Designing a minibinder against a flavodoxin-like domain

The target was a flavodoxin-like domain-containing protein from Spirochaetales.

Target sequence: MRVVLLHFLSAENGKHSSILKKLSDAASKNGHQVDVVSGTRDTDSFRITPYEYVAVVCPCTGIIGGKISAKVSEVLENSGSVSGKKGCALVVKSGLSAQKTSRNLMRAMEKEGMVIDYFDVIENADHAAYVGKKIG

Starting binder: SELEEMSEEEFYRRLEEIIEEHLEQGGSIKEFRKQAQEEAKTDDPIERAAYKKILDHLEKNYANQ

Here is the predicted structure of the unmutated complex.
Amino acid sequence: MRVVLLHFLSAENGKHSSILKKLSDAASKNGHQVDVVSGTRDTDSFRITPYEYVAVVCPCTGIIGGKISAKVSEVLENSGSVSGKKGCALVVKSGLSAQKTSRNLMRAMEKEGMVIDYFDVIENADHAAYVGKKIG
Amino acid sequence: SELEEMSEEEFYRRLEEIIEEHLEQGGSIKEFRKQAQEEAKTDDPIERAAYKKILDHLEKNYANQ
Repeated sequence: MRVVLLHFLSAENGKHSSILKKLSDAASKNGHQVDVVSGTRDTDSFRITPYEYVAVVCPCTGIIGGKISAKVSEVLENSGSVSGKKGCALVVKSGLSAQKTSRNLMRAMEKEGMVIDYFDVIENADHAAYVGKKIG
Repeated sequence: SELEEMSEEEFYRRLEEIIEEHLEQGGSIKEFRKQAQEEAKTDDPIERAAYKKILDHLEKNYANQ
């Protein structure tokens, strides 16, 4: 399956980089063609239409968490149609309440018409290796 | 919610981990307090109560920083 990991994580954060690599490696080992795309830096020519599955990967922001970047909705709206596409909502755990962040991510994806088949809160790179097996 | 179900012991243990991580990344207690004050302006009363506990904790344990 052709899969995109569309992430809103920081390249300067080593934990985030490790999580992205583990997600990509595990999904690729399951036979998927996996592209890793930054929603903040790689969107000039990004087209979402060719991908059969979209994993959205977000950080928790704030000391408590619960917020997602407005960039998530912007990219999903402006990179081609995502309506009816299958995907998963993945949040990297930080702060005191990752559950609110996860709910808000799922709401943003569903508002764009995506069909969410999996969601999780990723605690670390070892957990990300497990989560990557669920992608696709 | 996670905040409502979290014991006080677990809340402060995780808060200390978050503070320690902020300091290791080069942040200051003054910056952390300012961020908590700004985020405490949330519409969610459960979150406001949590921020009040955070700010009280900083006042008690990190005064003058």

Every structure and binding outcome here was predicted by computer, and none was measured.

1. With H57→Y, the binder was expected to bind just as tightly as the starting design, which remained the incumbent. Position 57 lay in the binder's third helix, where neither histidine nor tyrosine made a lasting contact with the target.

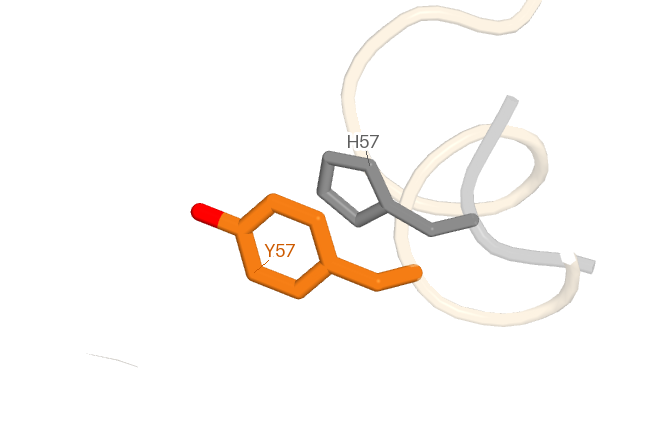
H57→Y, with the old side chain gray and the new one orange; target residues, blue in these close-ups, were too distant to draw. These views use one predicted model apiece and draw its polar contacts as dashes; a bond that most other predictions lack is treated as absent in the text.

2. With F11→N, the modelled binder gripped the target worse. In the first helix, its F11 had rested against the target's L96. The variant could not be placed reliably, so its contacts were unknown, but a small polar amide was probably a poor partner for leucine.

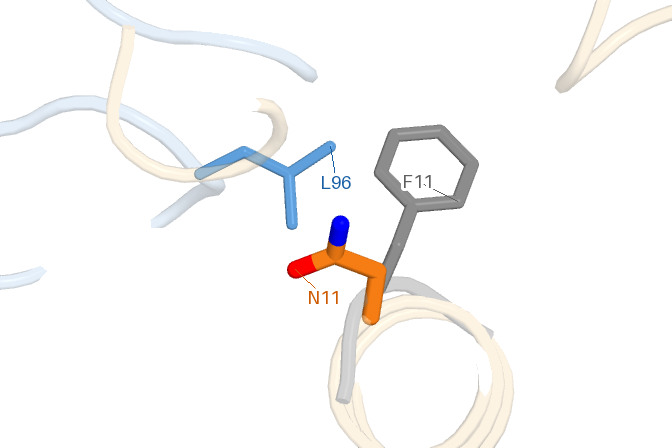
F11→N beside target L96, with the variant laid onto the earlier design's pose.

3. With A36→F in place, the prediction was for poorer binding. The binder's A36, in the second helix, had only grazed the target's I63. A phenyl ring may have been too bulky there, although no trustworthy pose emerged to confirm it.

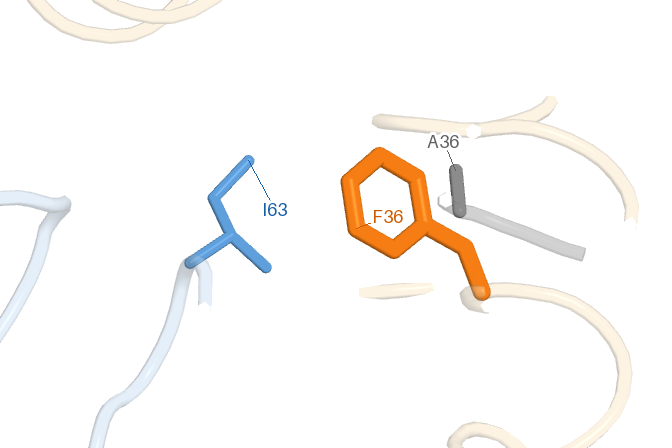
A36→F beside target I63.

4. For F11→Y, the predicted call was no real effect on binding. Tyrosine leaned on the target's L96 as phenylalanine had. Set beside the asparagine result, this suggested that the position needed a broad nonpolar face and could tolerate an added hydroxyl.

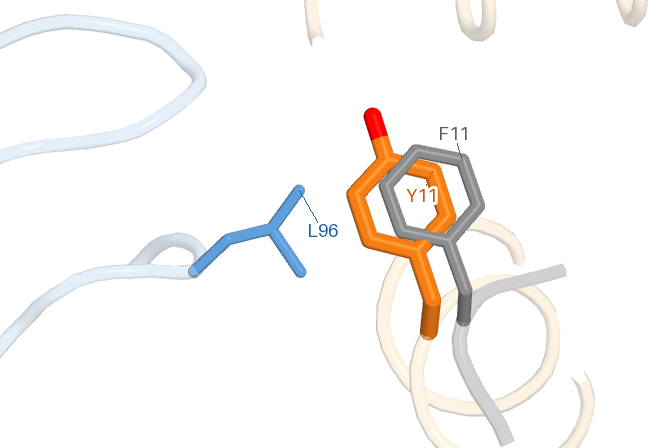
F11→Y beside target L96.

5. A50→M brought no appreciable change from the incumbent in computed binding. Alanine in the third helix had scarcely reached the target's I64, whereas methionine packed against it, and the binder's L3 also met the target's S97. These extra contacts gave no evident advantage.

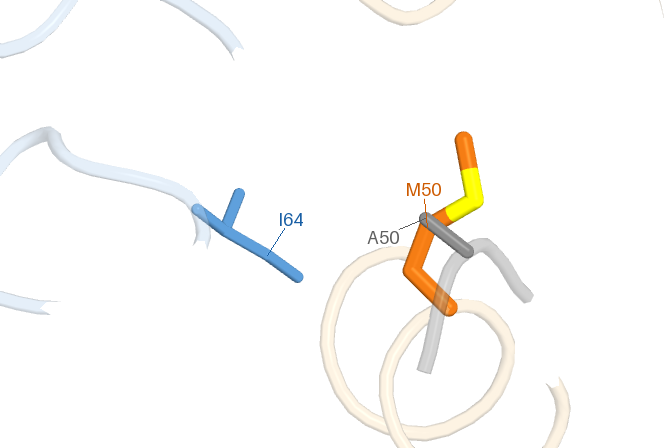
A50→M beside target I64.

6. Once D44→T was made, binding was expected to stay level with the incumbent. This binder loop residue gave up its salt bridge to the target's K100 and formed nothing steady instead. The bridge seemed dispensable, perhaps because the binder's E47 also paired with that lysine.

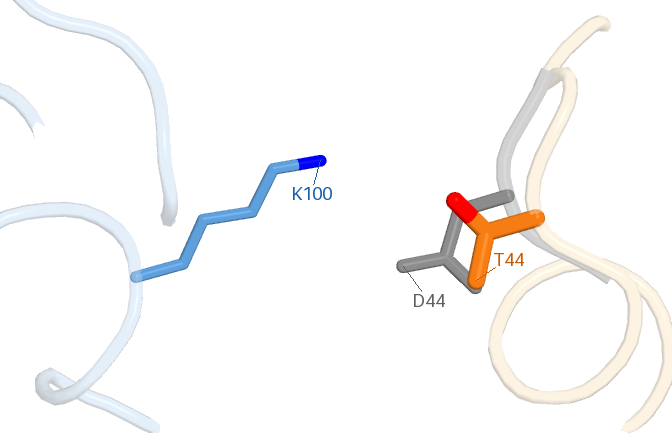
D44→T beside target K100.

7. With L3→F, the binder was expected to hold about as tightly. Leucine in its opening loop had touched the target's I64 and L96, while phenylalanine kept only I64. One hydrophobic side chain could apparently stand in for the other.

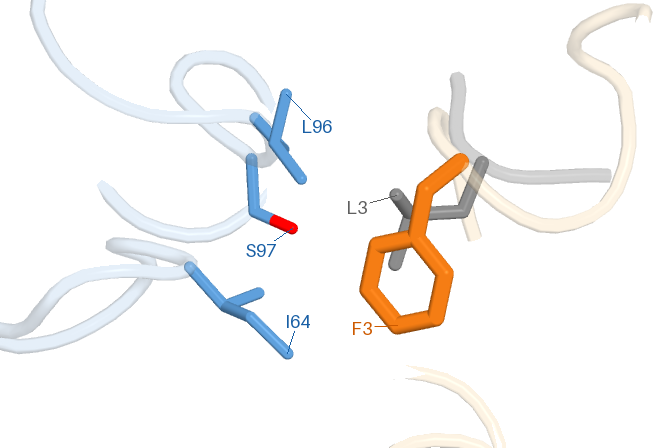
L3→F with target I64, L96 and S97.

8. With R14→Y, the predicted grip was about the same. Arginine in the first helix had hydrogen-bonded to the backbone of the target's G95 and lain against L96. Tyrosine lost the bond but preserved the packing, hinting that the packing mattered more.

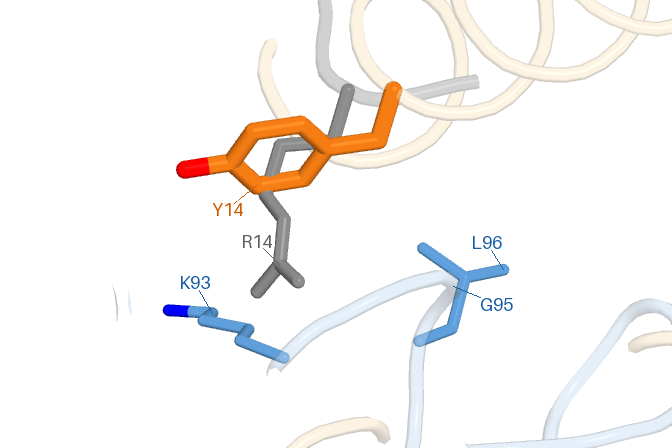
R14→Y with target K93, G95 and L96.

9. With L3→E in place, the binder was predicted to bind less well. Glutamate kept neither of leucine's contacts with the target's I64 and L96. Since phenylalanine had been tolerated, the likely problem was offering a charged group to a nonpolar patch.

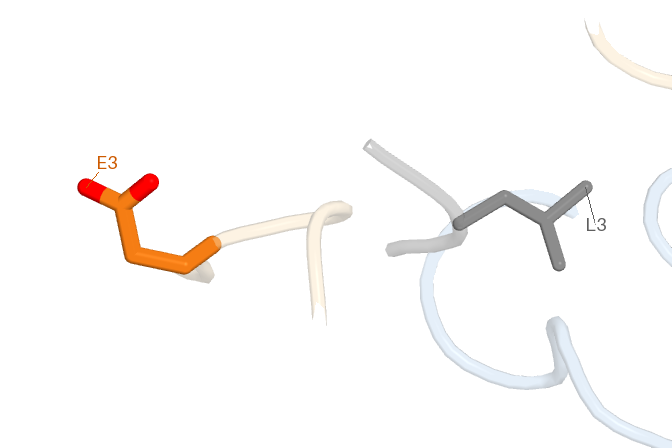
L3→E, with the old binder laid onto the new pose and no target residue near enough to draw.

10. For R14→M, the prediction was essentially unaltered binding. Like tyrosine, methionine dropped the hydrogen bond to the target's G95 while still covering L96. Arginine's long hydrocarbon stem therefore looked more useful than its charged tip.

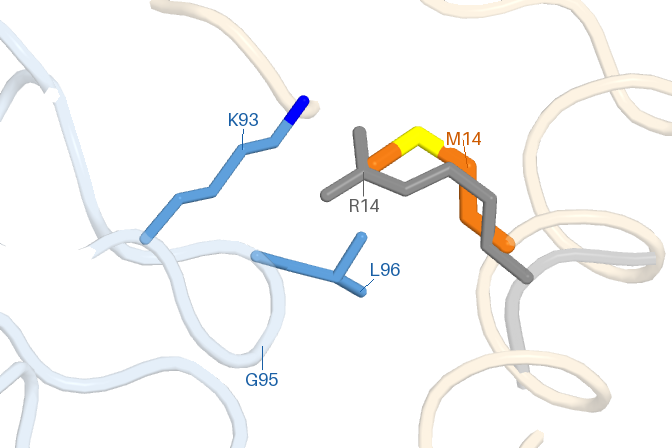
R14→M with target K93, G95 and L96.

11. E47→M left computed binding on a par with the incumbent, still the starting design. Glutamate in the third helix had formed a salt bridge with the target's K100. Methionine instead packed against both I64 and K100, which may have offset the lost charge pair.

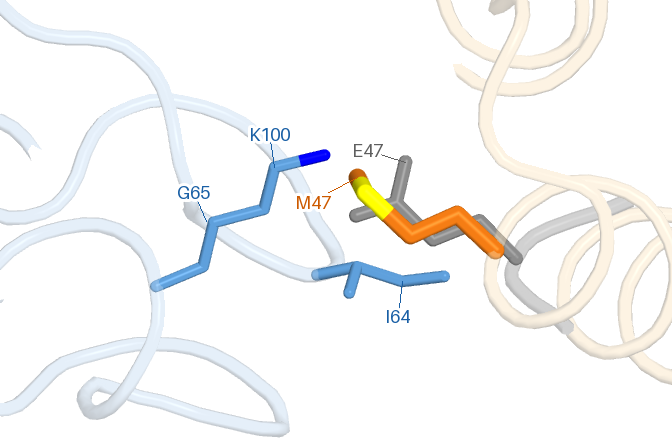
E47→M with target I64, G65 and K100.

12. Once Y51→L was made, binding was expected to increase, and this design became the incumbent. Leucine in the third helix retained tyrosine's packing against the target's I64 but lost the hydrogen bond to its backbone. Elsewhere, the binder's E2 gained a salt bridge to target K93 and a hydrogen bond from its own backbone to target Q99, while the binder's Q35 met target G62. The smaller side chain may have let the surfaces settle together better.

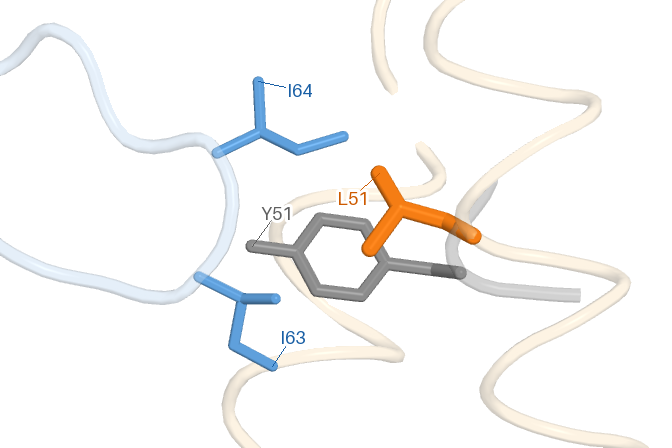
Y51→L with target I63 and I64.

13. With I18→T, the binder was expected to bind more tightly, and the edit joined Y51→L in the incumbent. Threonine in the first helix touched the target's G95 and L96, as isoleucine had. The binder's R14 gained a hydrogen bond to the L96 backbone and its L15 packed against that leucine, although its E2 lost a bond to the backbone of target A98 and its packing on Q99. Less bulk plausibly helped the helix fit against this target loop.

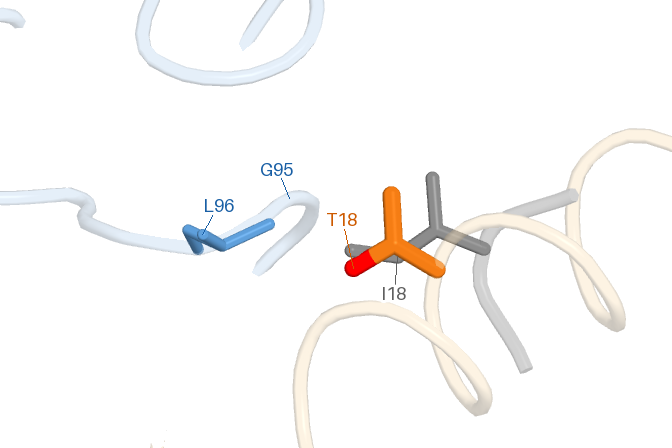
I18→T with target G95 and L96.

14. With E47→L, the modelled grip weakened. The binder's glutamate now both touched the target's I64 and paired with K100, and leucine kept only the I64 contact. Methionine, tolerated in an earlier background, had still reached K100, so losing that lysine altogether was a possible cause.

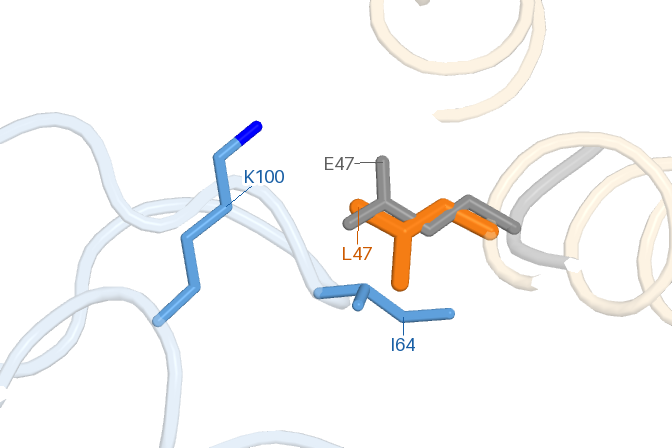
E47→L with target I64 and K100.

15. With T42→I in place, the binder was predicted to bind better, and the edit was carried into the incumbent. Neither residue at this loop position made steady contact with the target. The binder's E2 gained hydrogen bonds to the backbones of target A98 and Q99 and packed on Q99 again, but lost its bond to S97 and the one from its own backbone to Q99. The binder's L3 also left target I64. These mixed shifts did not clearly explain the gain.

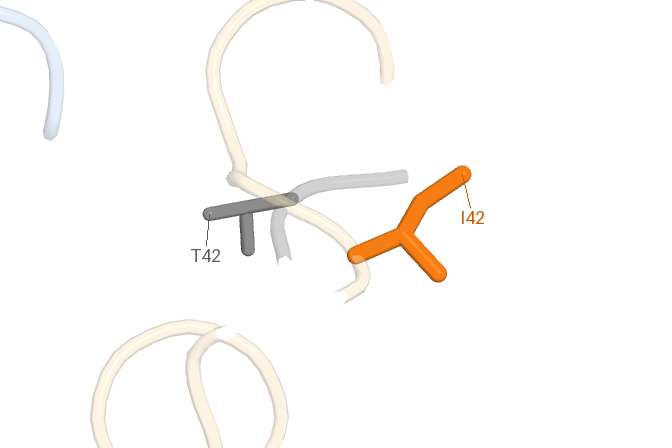
T42→I, with the old binder laid onto the new pose and no target residue near enough to draw.

16. For Q25→L, the predicted call was much the same binding. Glutamine in the first helix had just brushed the target's N13, and leucine made fuller contact. As with A50→M, added packing was not enough to displace the incumbent.

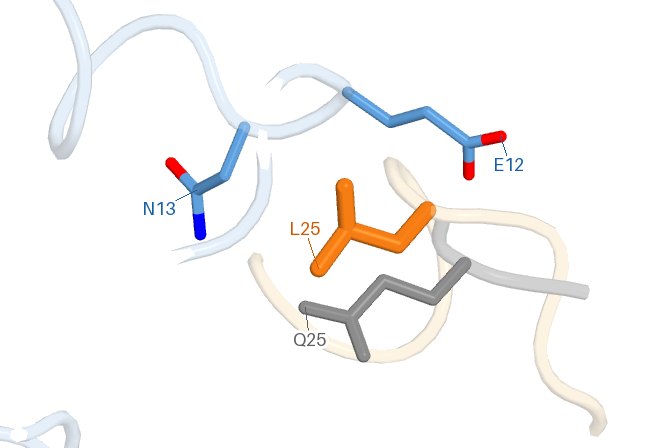
Q25→L with target E12 and N13.

17. T18→L was a large regression from the incumbent in predicted binding. By now, the binder's T18 both touched the target's G95 and hydrogen-bonded to its backbone. Leucine contacted target G95 and I63 but could not make that bond, and the binder's E21 lost its hydrogen bond to target S94. With isoleucine also behind threonine, the site appeared to prefer a small polar residue.

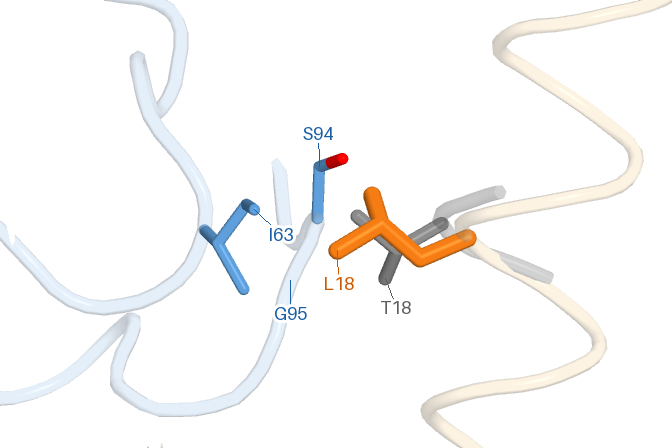
T18→L with target I63, S94 and G95.

18. Once R14→A was made, binding was expected to fall far below the incumbent's. Arginine had packed against the target's L96 and, despite their like charges, K93, while bonding to the G95 backbone. Alanine hardly reached G95 or L96. The binder's A36 also lost target I63, and a new bond from its E2 to the backbone of target K100 did not compensate. Given the earlier tolerance of tyrosine and methionine, lost bulk against L96 was the likeliest explanation.

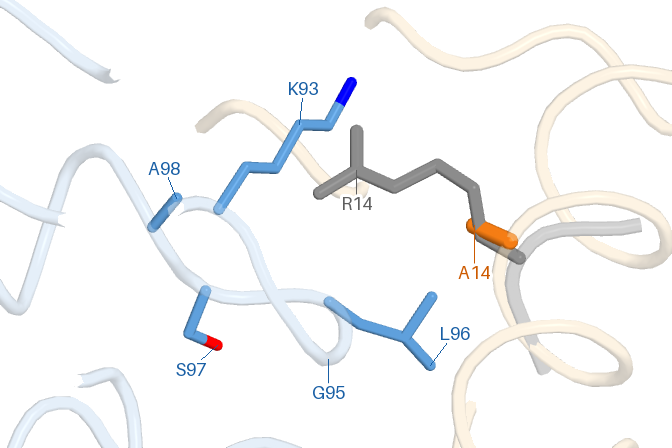
R14→A with target K93, G95, L96, S97 and A98.

The best design was design 15, carrying I18→T + T42→I + Y51→L. It was predicted to bind far better than the start, with a confidently modelled interface.

Final binder: SELEEMSEEEFYRRLEETIEEHLEQGGSIKEFRKQAQEEAKIDDPIERAALKKILDHLEKNYANQ

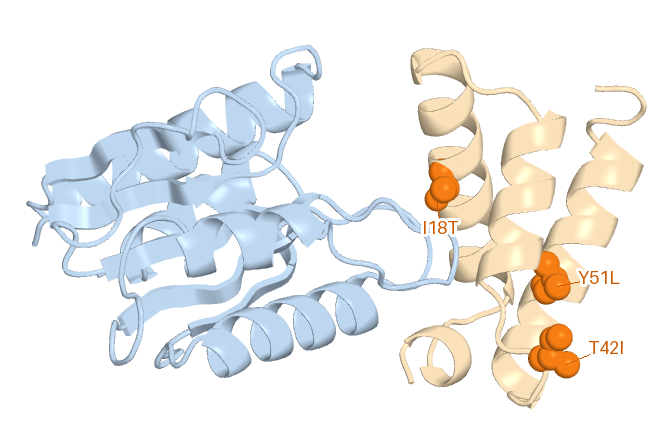
The final complex, with the target pale blue, the binder pale orange and the side chains that differ from the start as orange spheres.

Taken together, the predictions favored a binder that covered the hydrophobic residues of two target loops and hydrogen-bonded to their backbones. At one loop, the binder's M6, F11, R14 and I54 gathered around target L96, while its R14 and T18 bonded to target G95 and its E21 to target S94. At the other, the binder's F32, Q35, A36 and E39 met target I63, with Q35 bonding to the target backbone at T61 and E39 along I63 to G65. The binder's E2 and E47 engaged the target helix at A98 to K100.

On the binder, the predictions favored an aromatic ring at 11, a side chain large enough to reach target L96 at 14, a small hydrogen-bonding threonine at 18, and a residue able to engage target K100 at 47. They also preferred leucine to tyrosine at 51 and isoleucine to threonine at 42, perhaps through indirect effects on fit. They disfavored a negative charge at 3, asparagine at 11, alanine at 14, leucine at 18 or 47, and a bulky ring at 36, and they gave no reward for extra hydrophobic contact at 25 or 50.